Student: The target is the eIF-4F 25 kDa subunit from Mamiellales.

Target sequence: MGTDFHLFKEGIEPKWEDETCAKGGKWTYYVPKQKDGEELDESWLNLLLCMIGEQFSETTEVCGAVISVRQKQHRIALWTKTASSEPEQVAIGRHLKDILDIPESEKIGYMVHDDAIRLERRAKDRYTV

Starting minibinder: MTYKELLKMLLKALKEGRRPVPEERARKAIEAIEKFLKEHPEDELPAEPDIPGYRLTGRRVNN

The predicted pose of the binder on its target:
């Protein structure tokens, strides 16, 4: 059994086919088991507050955020608008690590939506921070 | 965690001033969440709170 929560800007559908999302991608954090429970909830809540408070310096690039709560592996993803804008995406990814209290030694990856659809299992993260 | 539990946690955090959410944005979000919780006393997901500028949704998924 699992649960998904989405926080997206009004007018943006949480799907890759959305006009705003189609040329974008997402940062995905695979949450380690030691962060399960209250620590996971706090991480997600901090991201929600950052979104609502529009605290990302690249505010117009942020589309939305998703948490996937699963028995085996939780995930937190941040969707952005323009995959080809590397400086913006890297800055957002680094900020996301700060919000979620992810140490520098732990990497997260950015997957371009178009790559994931076109290359399926062969798709690779375009950026890593 | 249920959708209502998430909304109550978010409401508490906004009221406590956790993270620097601008006062106007915090006030509008608080109002929307409180209205939603009053209008939907059962733990079902037929609708979502009207947080200005955002949509917060949830669903159950079979693994």
């Amino acid at each position: 059994m699992g649960t998904d929560f989405h926080l997206f800007k009004e007018g943006i559908e949480p799907k890759w086919e959305d006009e705003t999302c189609a040329k974008g991608g997402k940062w995905t954090y695979y949450v380690p088991k030691q962060k399960d429970g209250e620590e996971l909830d706090e991480s997600w809540l901090n991201l929600l507050l950052c979104m609502i408070g529009e605290q990302f310096s690249e505010t117009t690039e942020v589309c939305g955020a998703v948490i996937s709560v699963r028995q085996k592996q939780h995930r937190i993803a941040l969707w952005t608008k323009t995959a080809s804008s590397e400086p913006e995406q890297v800055a957002i990814g680094r900020h996301l690590k700060d919000i979620l209290d992810i140490p520098e030694s732990e990497k997260i990856g950015y997957m371009v939506h178009d790559d994931a659809i076109r290359l399926e299992r062969r798709a690779k993260d375009r950026y890593t921070v | 965690m249920t959708y209502k539990e998430l909304l109550k946690m978010l409401l508490k955090a906004l009221k406590e001033g956790r993270r620097p959410v601008p006062e106007e944005r915090a006030r509008k979000a608080i109002e929307a969440i409180e209205k939603f919780l009053k209008e939907h006393p059962e733990d079902e997901l037929p609708a979502e709170p009207d947080i200005p500028g955002y949509r917060l949704t949830g669903r159950r998924v079979n693994n």

Tutor: Every structure and binding outcome here is computed, not measured.

Student: The first step is R25Q+R60A+N63V. Helical R25 hydrogen-bonds to the target's I52 backbone and salt-bridges its E54. R60 grazes the target's first residues, and N63 rests on target M1. Is this affinity-enhancing, reducing or neutral?

Tutor: Affinity-reducing, by prediction. V63 keeps its contact and A60 stays marginal, but Q25 only brushes target I52 and G53. Losing arginine's reach and charge is a plausible cause.

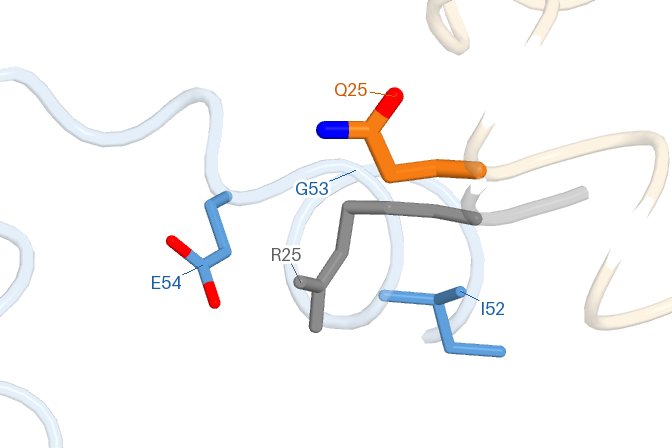
R25Q beside target I52, G53 and E54, with the old side chain gray, the new one orange and target residues blue. The close-ups each come from a single predicted structure, whose polar contacts are dashed; the description keeps to bonds found in a majority of the models.

Student: In A13P+Y54F+V61D, A13 touches target L45 and L49. Y54 lies against target L7, K9, M51 and I52, hydrogen-bonding to the M51 backbone. V61 pairs with the target's G2 backbone. True or false: this costs binding?

Tutor: True, the predicted loss is large, and no reliable pose emerges. Proline can disrupt a helix, phenylalanine lacks tyrosine's hydroxyl, and aspartate suits strands poorly, so any could contribute.

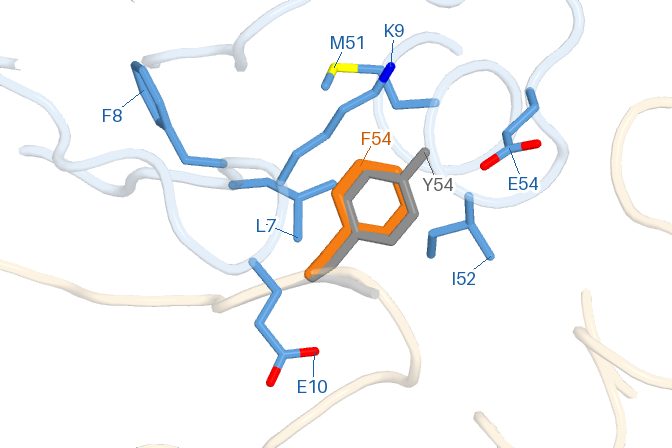
Y54F among target L7, F8, K9, E10, M51, I52 and E54.

Student: What does M9Y+R25K+R55F do to the complex's strength? M9 touches target D41, R25 holds target I52 and E54, and R55 pairs with the target's F8 backbone.

Tutor: It weakens it in the prediction. The pose is too uncertain for contacts to explain why.

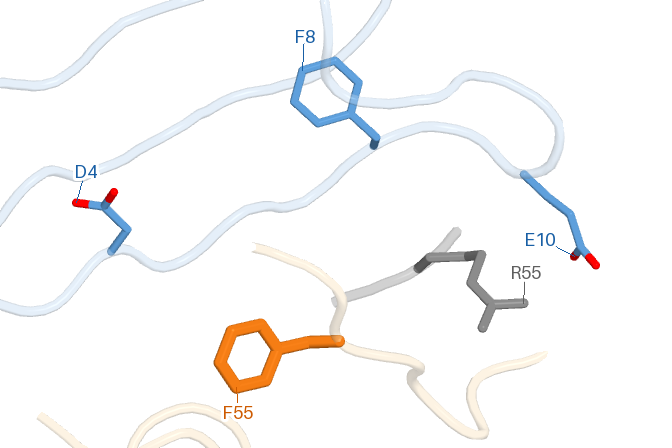
R55F near target D4, F8 and E10, with the variant overlaid on the earlier design's pose.

Student: Is it correct that Y3N+Y54K+R60E outperforms the current lead? Y3 rests on target F5, Y54 sits between the target's strand and helix, and R60 is peripheral.

Tutor: Incorrect; it is predicted to bind far worse, with no dependable pose. Removing both aromatic rings may strip away important nonpolar surface.

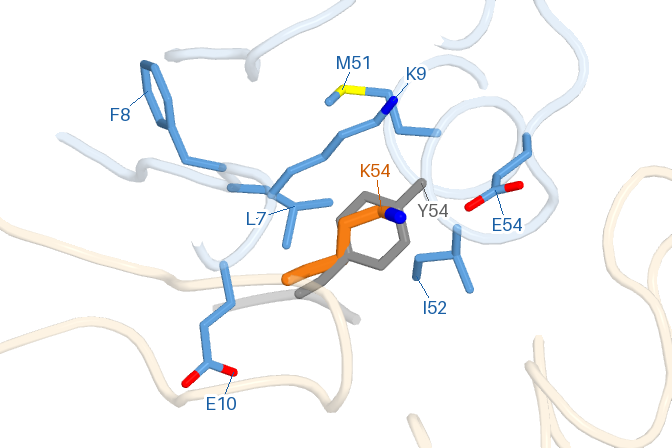
Y54K among target L7, F8, K9, E10, M51, I52 and E54.

Student: How would you categorise F36Y+D50I? F36 is in the second helix and D50 in the first strand, neither in steady contact with the target.

Tutor: As affinity-enhancing in the model, so it becomes the current lead. Neither new residue makes steady contact either. Elsewhere, L6 gains target W44, R18 hydrogen-bonds to target N46, and V21 shifts from target L49 to I52. The benefit may be indirect, perhaps because isoleucine favors a strand.

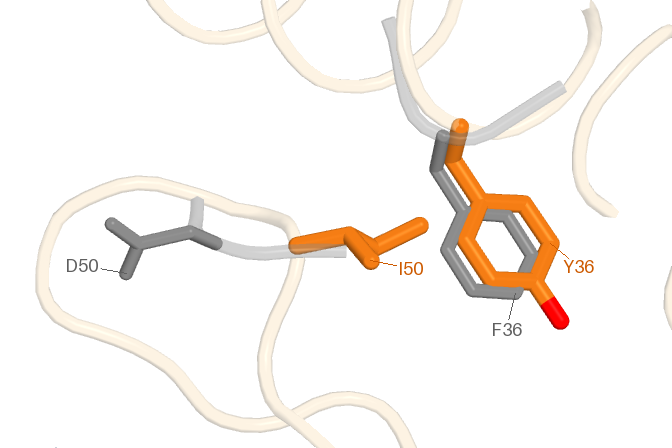
D50I and F36Y, with no target residue close enough to draw.

Student: In Y3F+R18L+R19V, Y3 touches target F5. In the loop, R18 salt-bridges target E42 and contacts its L45 and N46, while R19 leans on target L49. True or false: binding suffers?

Tutor: True, computed binding drops. F3 and V19 keep their partners, but L18 loses its hold and L6 leaves target W44. Those losses might explain it, though no replacement is isolated.

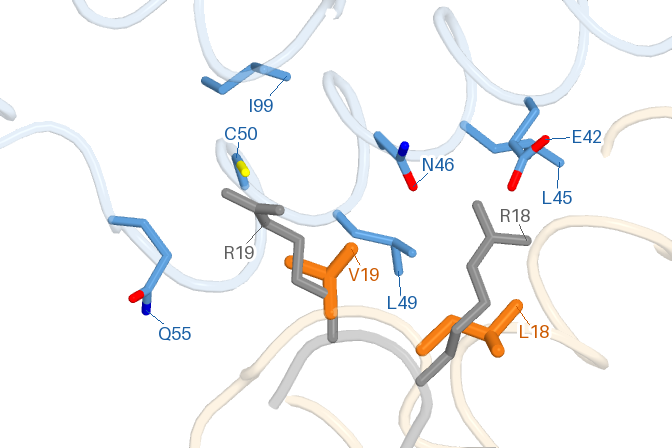
R19V and R18L near target E42, L45, N46, L49 and Q55.

Student: What does K4A+R19V do to the complex? Helical K4 has no steady target contact, and R19 lies against target L49.

Tutor: It is predicted to weaken it. A4 stays clear of the target and V19 still touches L49, while V21 loses target I52. The contacts offer little explanation.

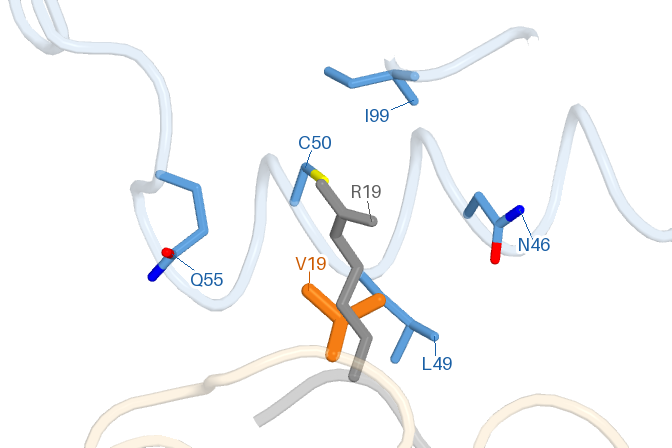
R19V near target N46, L49, C50, Q55 and I99.

Student: Does Y3F+R19V+P49V outperform the current lead? Y3 and R19 touch target F5 and L49 respectively, and P49, in the first strand, grazes target E10.

Tutor: Yes, by a large predicted margin, and it becomes the current lead. F3 keeps target F5, V19 adds target Q55, and V49 makes no steady contact. M9, R18 and V61 gain target L45, L49 and D4 respectively, while A13 loses target L45 and V21 and P22 lose target G53.

The other two replacements have appeared in weaker variants, which hints at P49V without isolating it. Valine may form a more regular strand than proline.

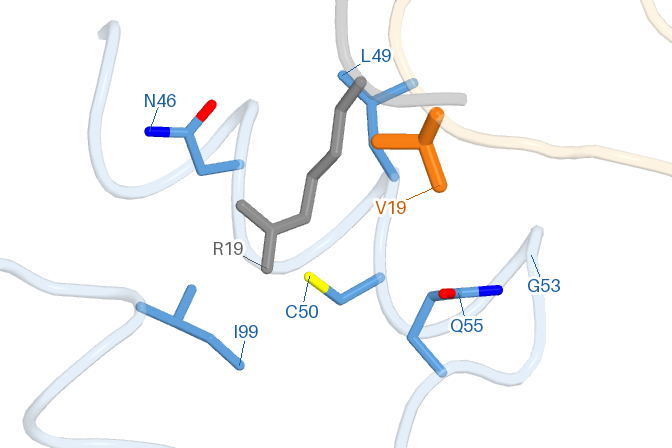
R19V near target N46, L49, C50, G53, Q55 and I99.

Student: How would you classify A13F+L56Y+R59Q? A13 touches target L49, L56 touches target L7, and R59 pairs with the target's D4 backbone and rests on its H6.

Tutor: Affinity-neutral, as computed, so the current lead stays. F13 adds target E42 and L45, and Y56 spreads over target F5, H6, W44 and L48, hydrogen-bonding to W44. Q59 keeps only the backbone pairing, while L6 loses target L48 and L10 loses target I52. The larger rings may merely displace existing packing.

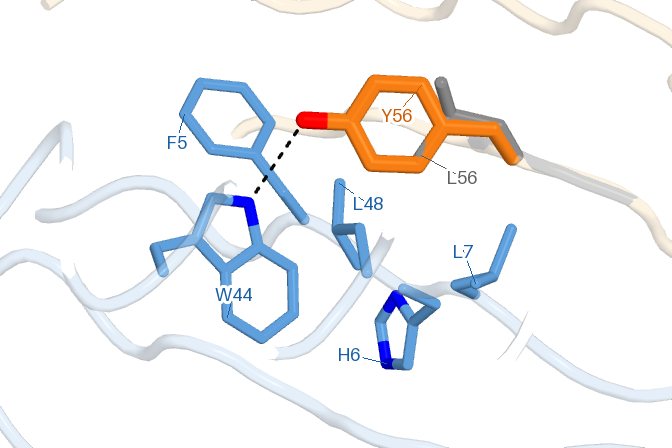
L56Y among target F5, H6, L7, W44 and L48.

Student: In M1F+R25N+Y54R, the binder's M1 touches target D41, R25 holds target I52 and E54, and Y54 spans target L7, K9, M51 and I52. True or false: binding is lost?

Tutor: True, the modelled loss is large. F1 adds target F5, W44 and I67, but N25 disengages. R54 keeps the hydrogen bond to target M51 yet loses the packing on M51 and I52, suggesting that this bond alone is insufficient.

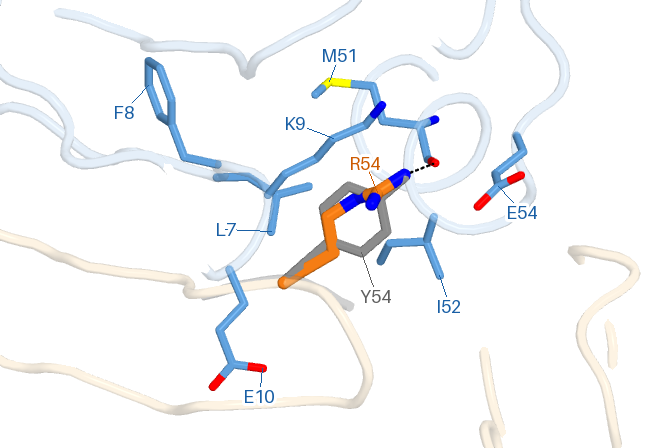
Y54R among target L7, F8, K9, E10, M51, I52 and E54.

Student: What does R18A+V21D+L45M do to the complex? R18 contacts target E42, N46 and L49, V21 touches target I52, and the binder's own L45, in a loop, brushes target T3.

Tutor: It weakens it, according to the prediction. M45 settles on target T3 and F5, but A18 keeps only target L49 and D21 loses steady contact. Aspartate probably suits this nonpolar patch poorly, and the lost polar bonds may matter too.

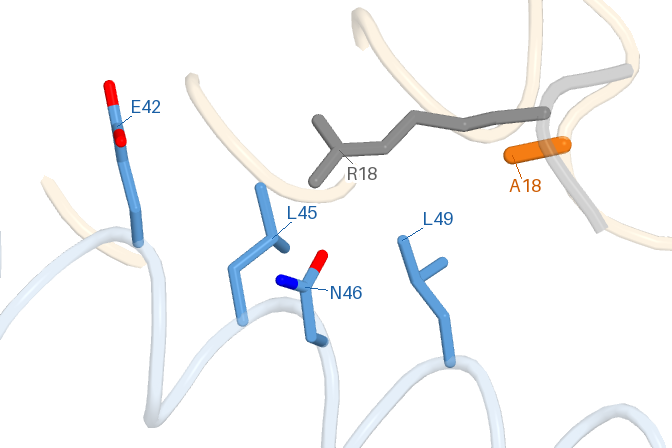
R18A near target E42, L45, N46 and L49.

Student: Is it correct that L10N+G53K+N63Q beats the current lead? Helical L10 covers target L45, L49 and I52. The binder's G53 and N63 make backbone hydrogen bonds to target E10 and M1 respectively.

Tutor: Incorrect; it is expected to underperform. K53 keeps its backbone bond and adds a salt bridge to target E54, but N10 retains only target L45, and Q63 scarcely reaches target M1. The new charge pair probably cannot repay the lost hydrophobic packing.

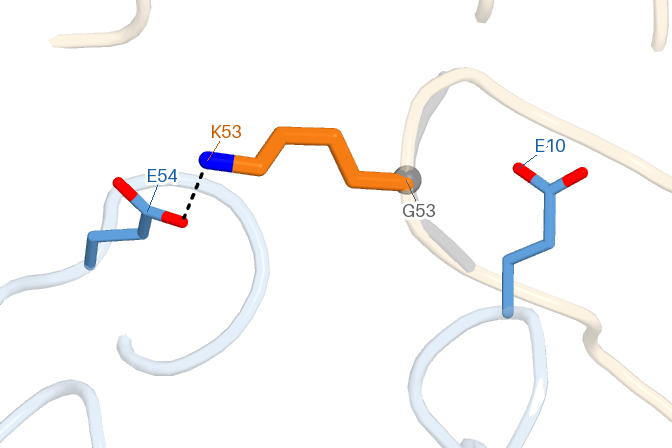
G53K beside target E10 and E54.

Student: Which category fits R18L+E44Q+P52A? R18 contacts target E42, N46 and L49, while the loop residues E44 and P52 have no steady target partners.

Tutor: Affinity-enhancing by prediction, making it the current lead. L18 and Q44 make no steady contact, and A52 grazes target I52. V21 and P22 regain target G53, L10 trades target I52 for L48, and M9 and V19 lose target D41 and Q55 respectively. The loops may settle better, but the cause is unclear. R18L has now appeared in both a loss and a gain, so its salt bridge seems dispensable in this setting.

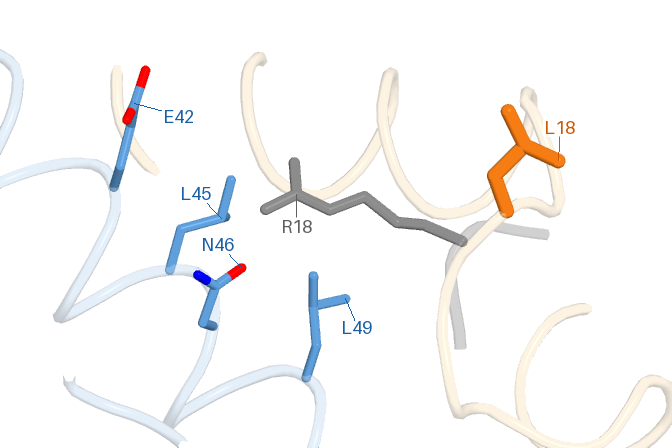
R18L near target E42, L45, N46 and L49.

Student: In L14I+Y54V, L14 touches target L49, and Y54 contacts target L7, F8, K9, M51, I52 and E54. True or false: this costs binding?

Tutor: True, and the predicted cost is large. I14 keeps target L49, but V54 touches only target L7, F8 and K9, losing the hydrogen bond too. Valine is probably too short to reach from the target's strand to its helix.

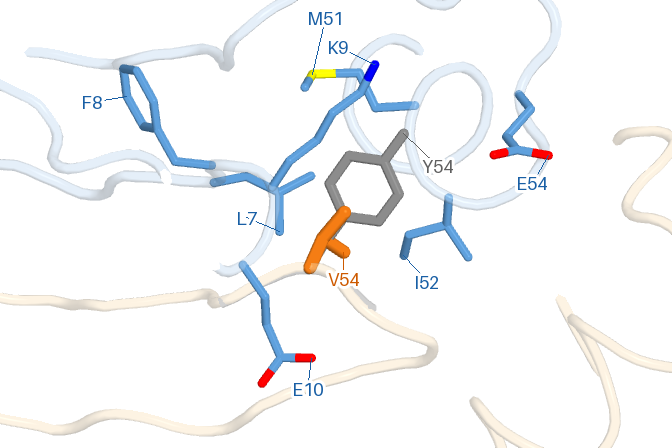
Y54V among target L7, F8, K9, E10, M51, I52 and E54.

Student: What does R27K+T57W+N62K do to the complex? Helical R27 has no steady contact, T57 pairs with the target's H6 backbone, and N62 brushes target M1.

Tutor: Nothing notable is predicted, and the current lead stays. Neither lysine engages the target. W57 keeps the pairing and lies over target H6, F8 and P14, so this site appears to accept bulk without evident benefit.

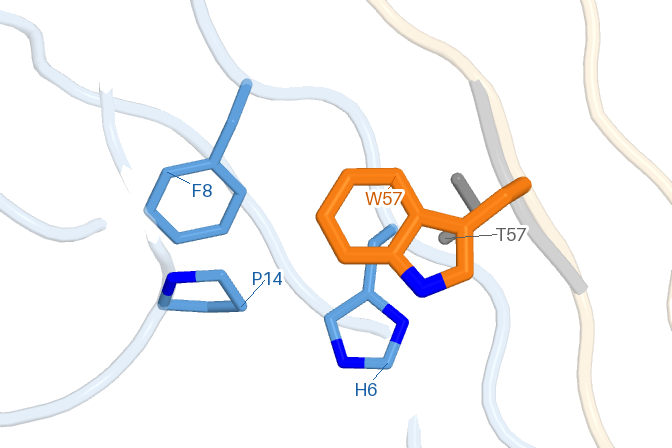
W57, from T57W, beside target H6, F8 and P14.

Student: Does V19I+V21I+H40N outperform the current lead? V19 touches target L49, V21 touches target L49 and G53, and H40 sits in a loop without steady contact.

Tutor: No, it underperforms in the model. I19 keeps target L49 and N40 stays unengaged, but I21 loses target L49 and P22 loses target G53. Extra bulk may unsettle a closely fitted loop.

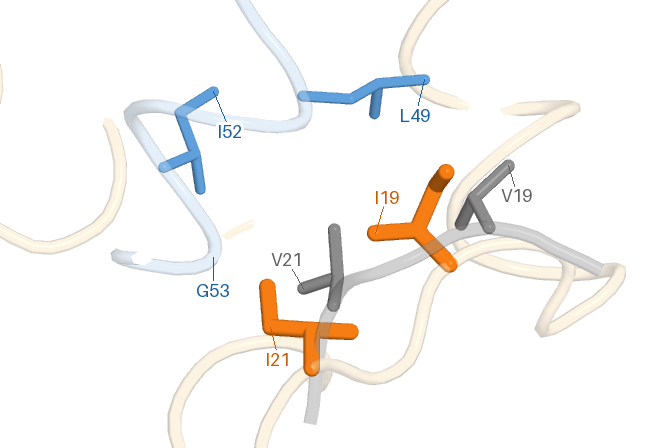
V21I and V19I near target L49, I52 and G53.

Student: How would you categorise R25Y+Y54W+R55E? R25 bonds to target I52 and E54, Y54 spans the target's strand and helix, and R55 pairs with the target's F8 backbone.

Tutor: Affinity-reducing, as modelled. E55 keeps the pairing. Y25 rests on target E54 without either polar bond, and W54 keeps most of the packing but loses target E54 and the hydrogen bond to M51. Aromatic bulk seemingly cannot stand in for those polar interactions.

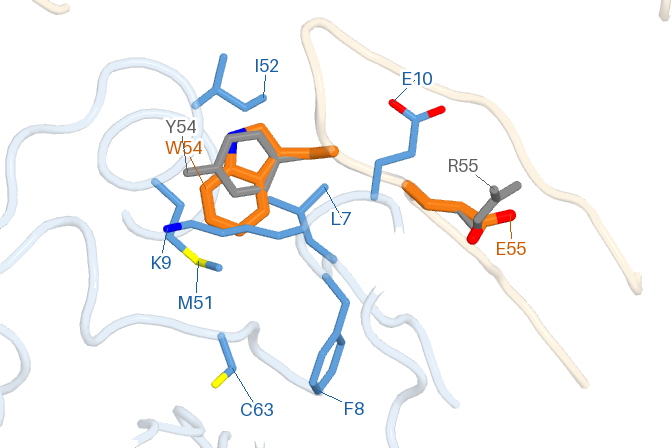
Y54W and R55E near target L7, F8, K9, E10, M51 and I52.

Student: In L14F+N63Y, L14 touches target L49, and terminal N63 grazes target M1 and R70. True or false: binding falls?

Tutor: True, it is predicted to fall. F14 moves from target L49 to I52, and Y63 makes no steady contact. P22 loses target G53 and Y54 loses target F8, so the larger ring at 14 may disturb its neighbors.

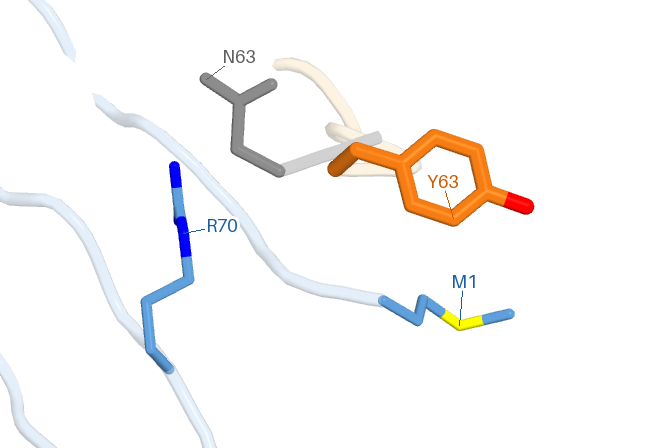
N63Y near target M1 and R70.

Student: Which design is best overall?

Tutor: The one from step 13, carrying Y3F+R18L+R19V+F36Y+E44Q+P49V+D50I+P52A. It is predicted to bind far better than the start, with a confidently modelled interface.

Final sequence: MTFKELLKMLLKALKEGLVPVPEERARKAIEAIEKYLKEHPEDQLPAEVIIAGYRLTGRRVNN

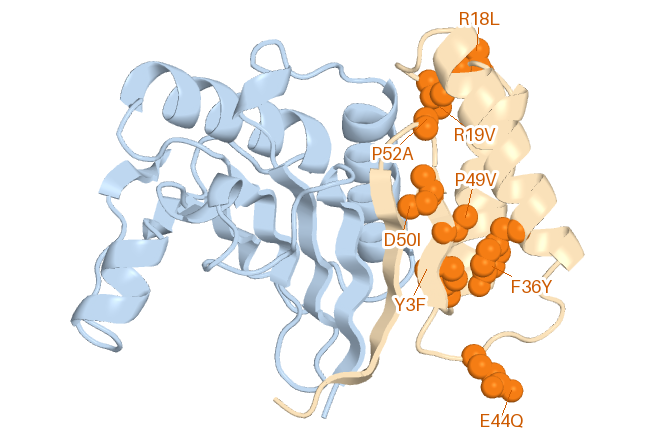
The final complex, with the target pale blue, the binder pale orange and side chains that differ from the start as orange spheres.

Student: What does this target want from a binder?

Tutor: The predictions favor a strand whose backbone pairs with target G2, D4, H6, F8 and E10 through binder positions 61, 59, 57, 55 and 53. Alongside it, they favor an aromatic residue at 3 against target F5, and nonpolar L6, M9, L10, A13 and L14 over target W44, L45, L48 and L49, with compact valines at 19 and 21.

Tyrosine is favored at 54, where it combines packing with a hydrogen bond to target M51. So is arginine at 25, which reaches the target's I52 backbone and E54. Every variant replacing either fares worse, though always with other replacements present.

The predictions argue against polar residues at 10 or 21 and proline in the contacting helix, and extra aromatic bulk brings no clear reward. The predicted gains all include replacements with little direct target contact, notably strand-friendly V49 and I50, which suggests that supporting the binder's own fold matters too.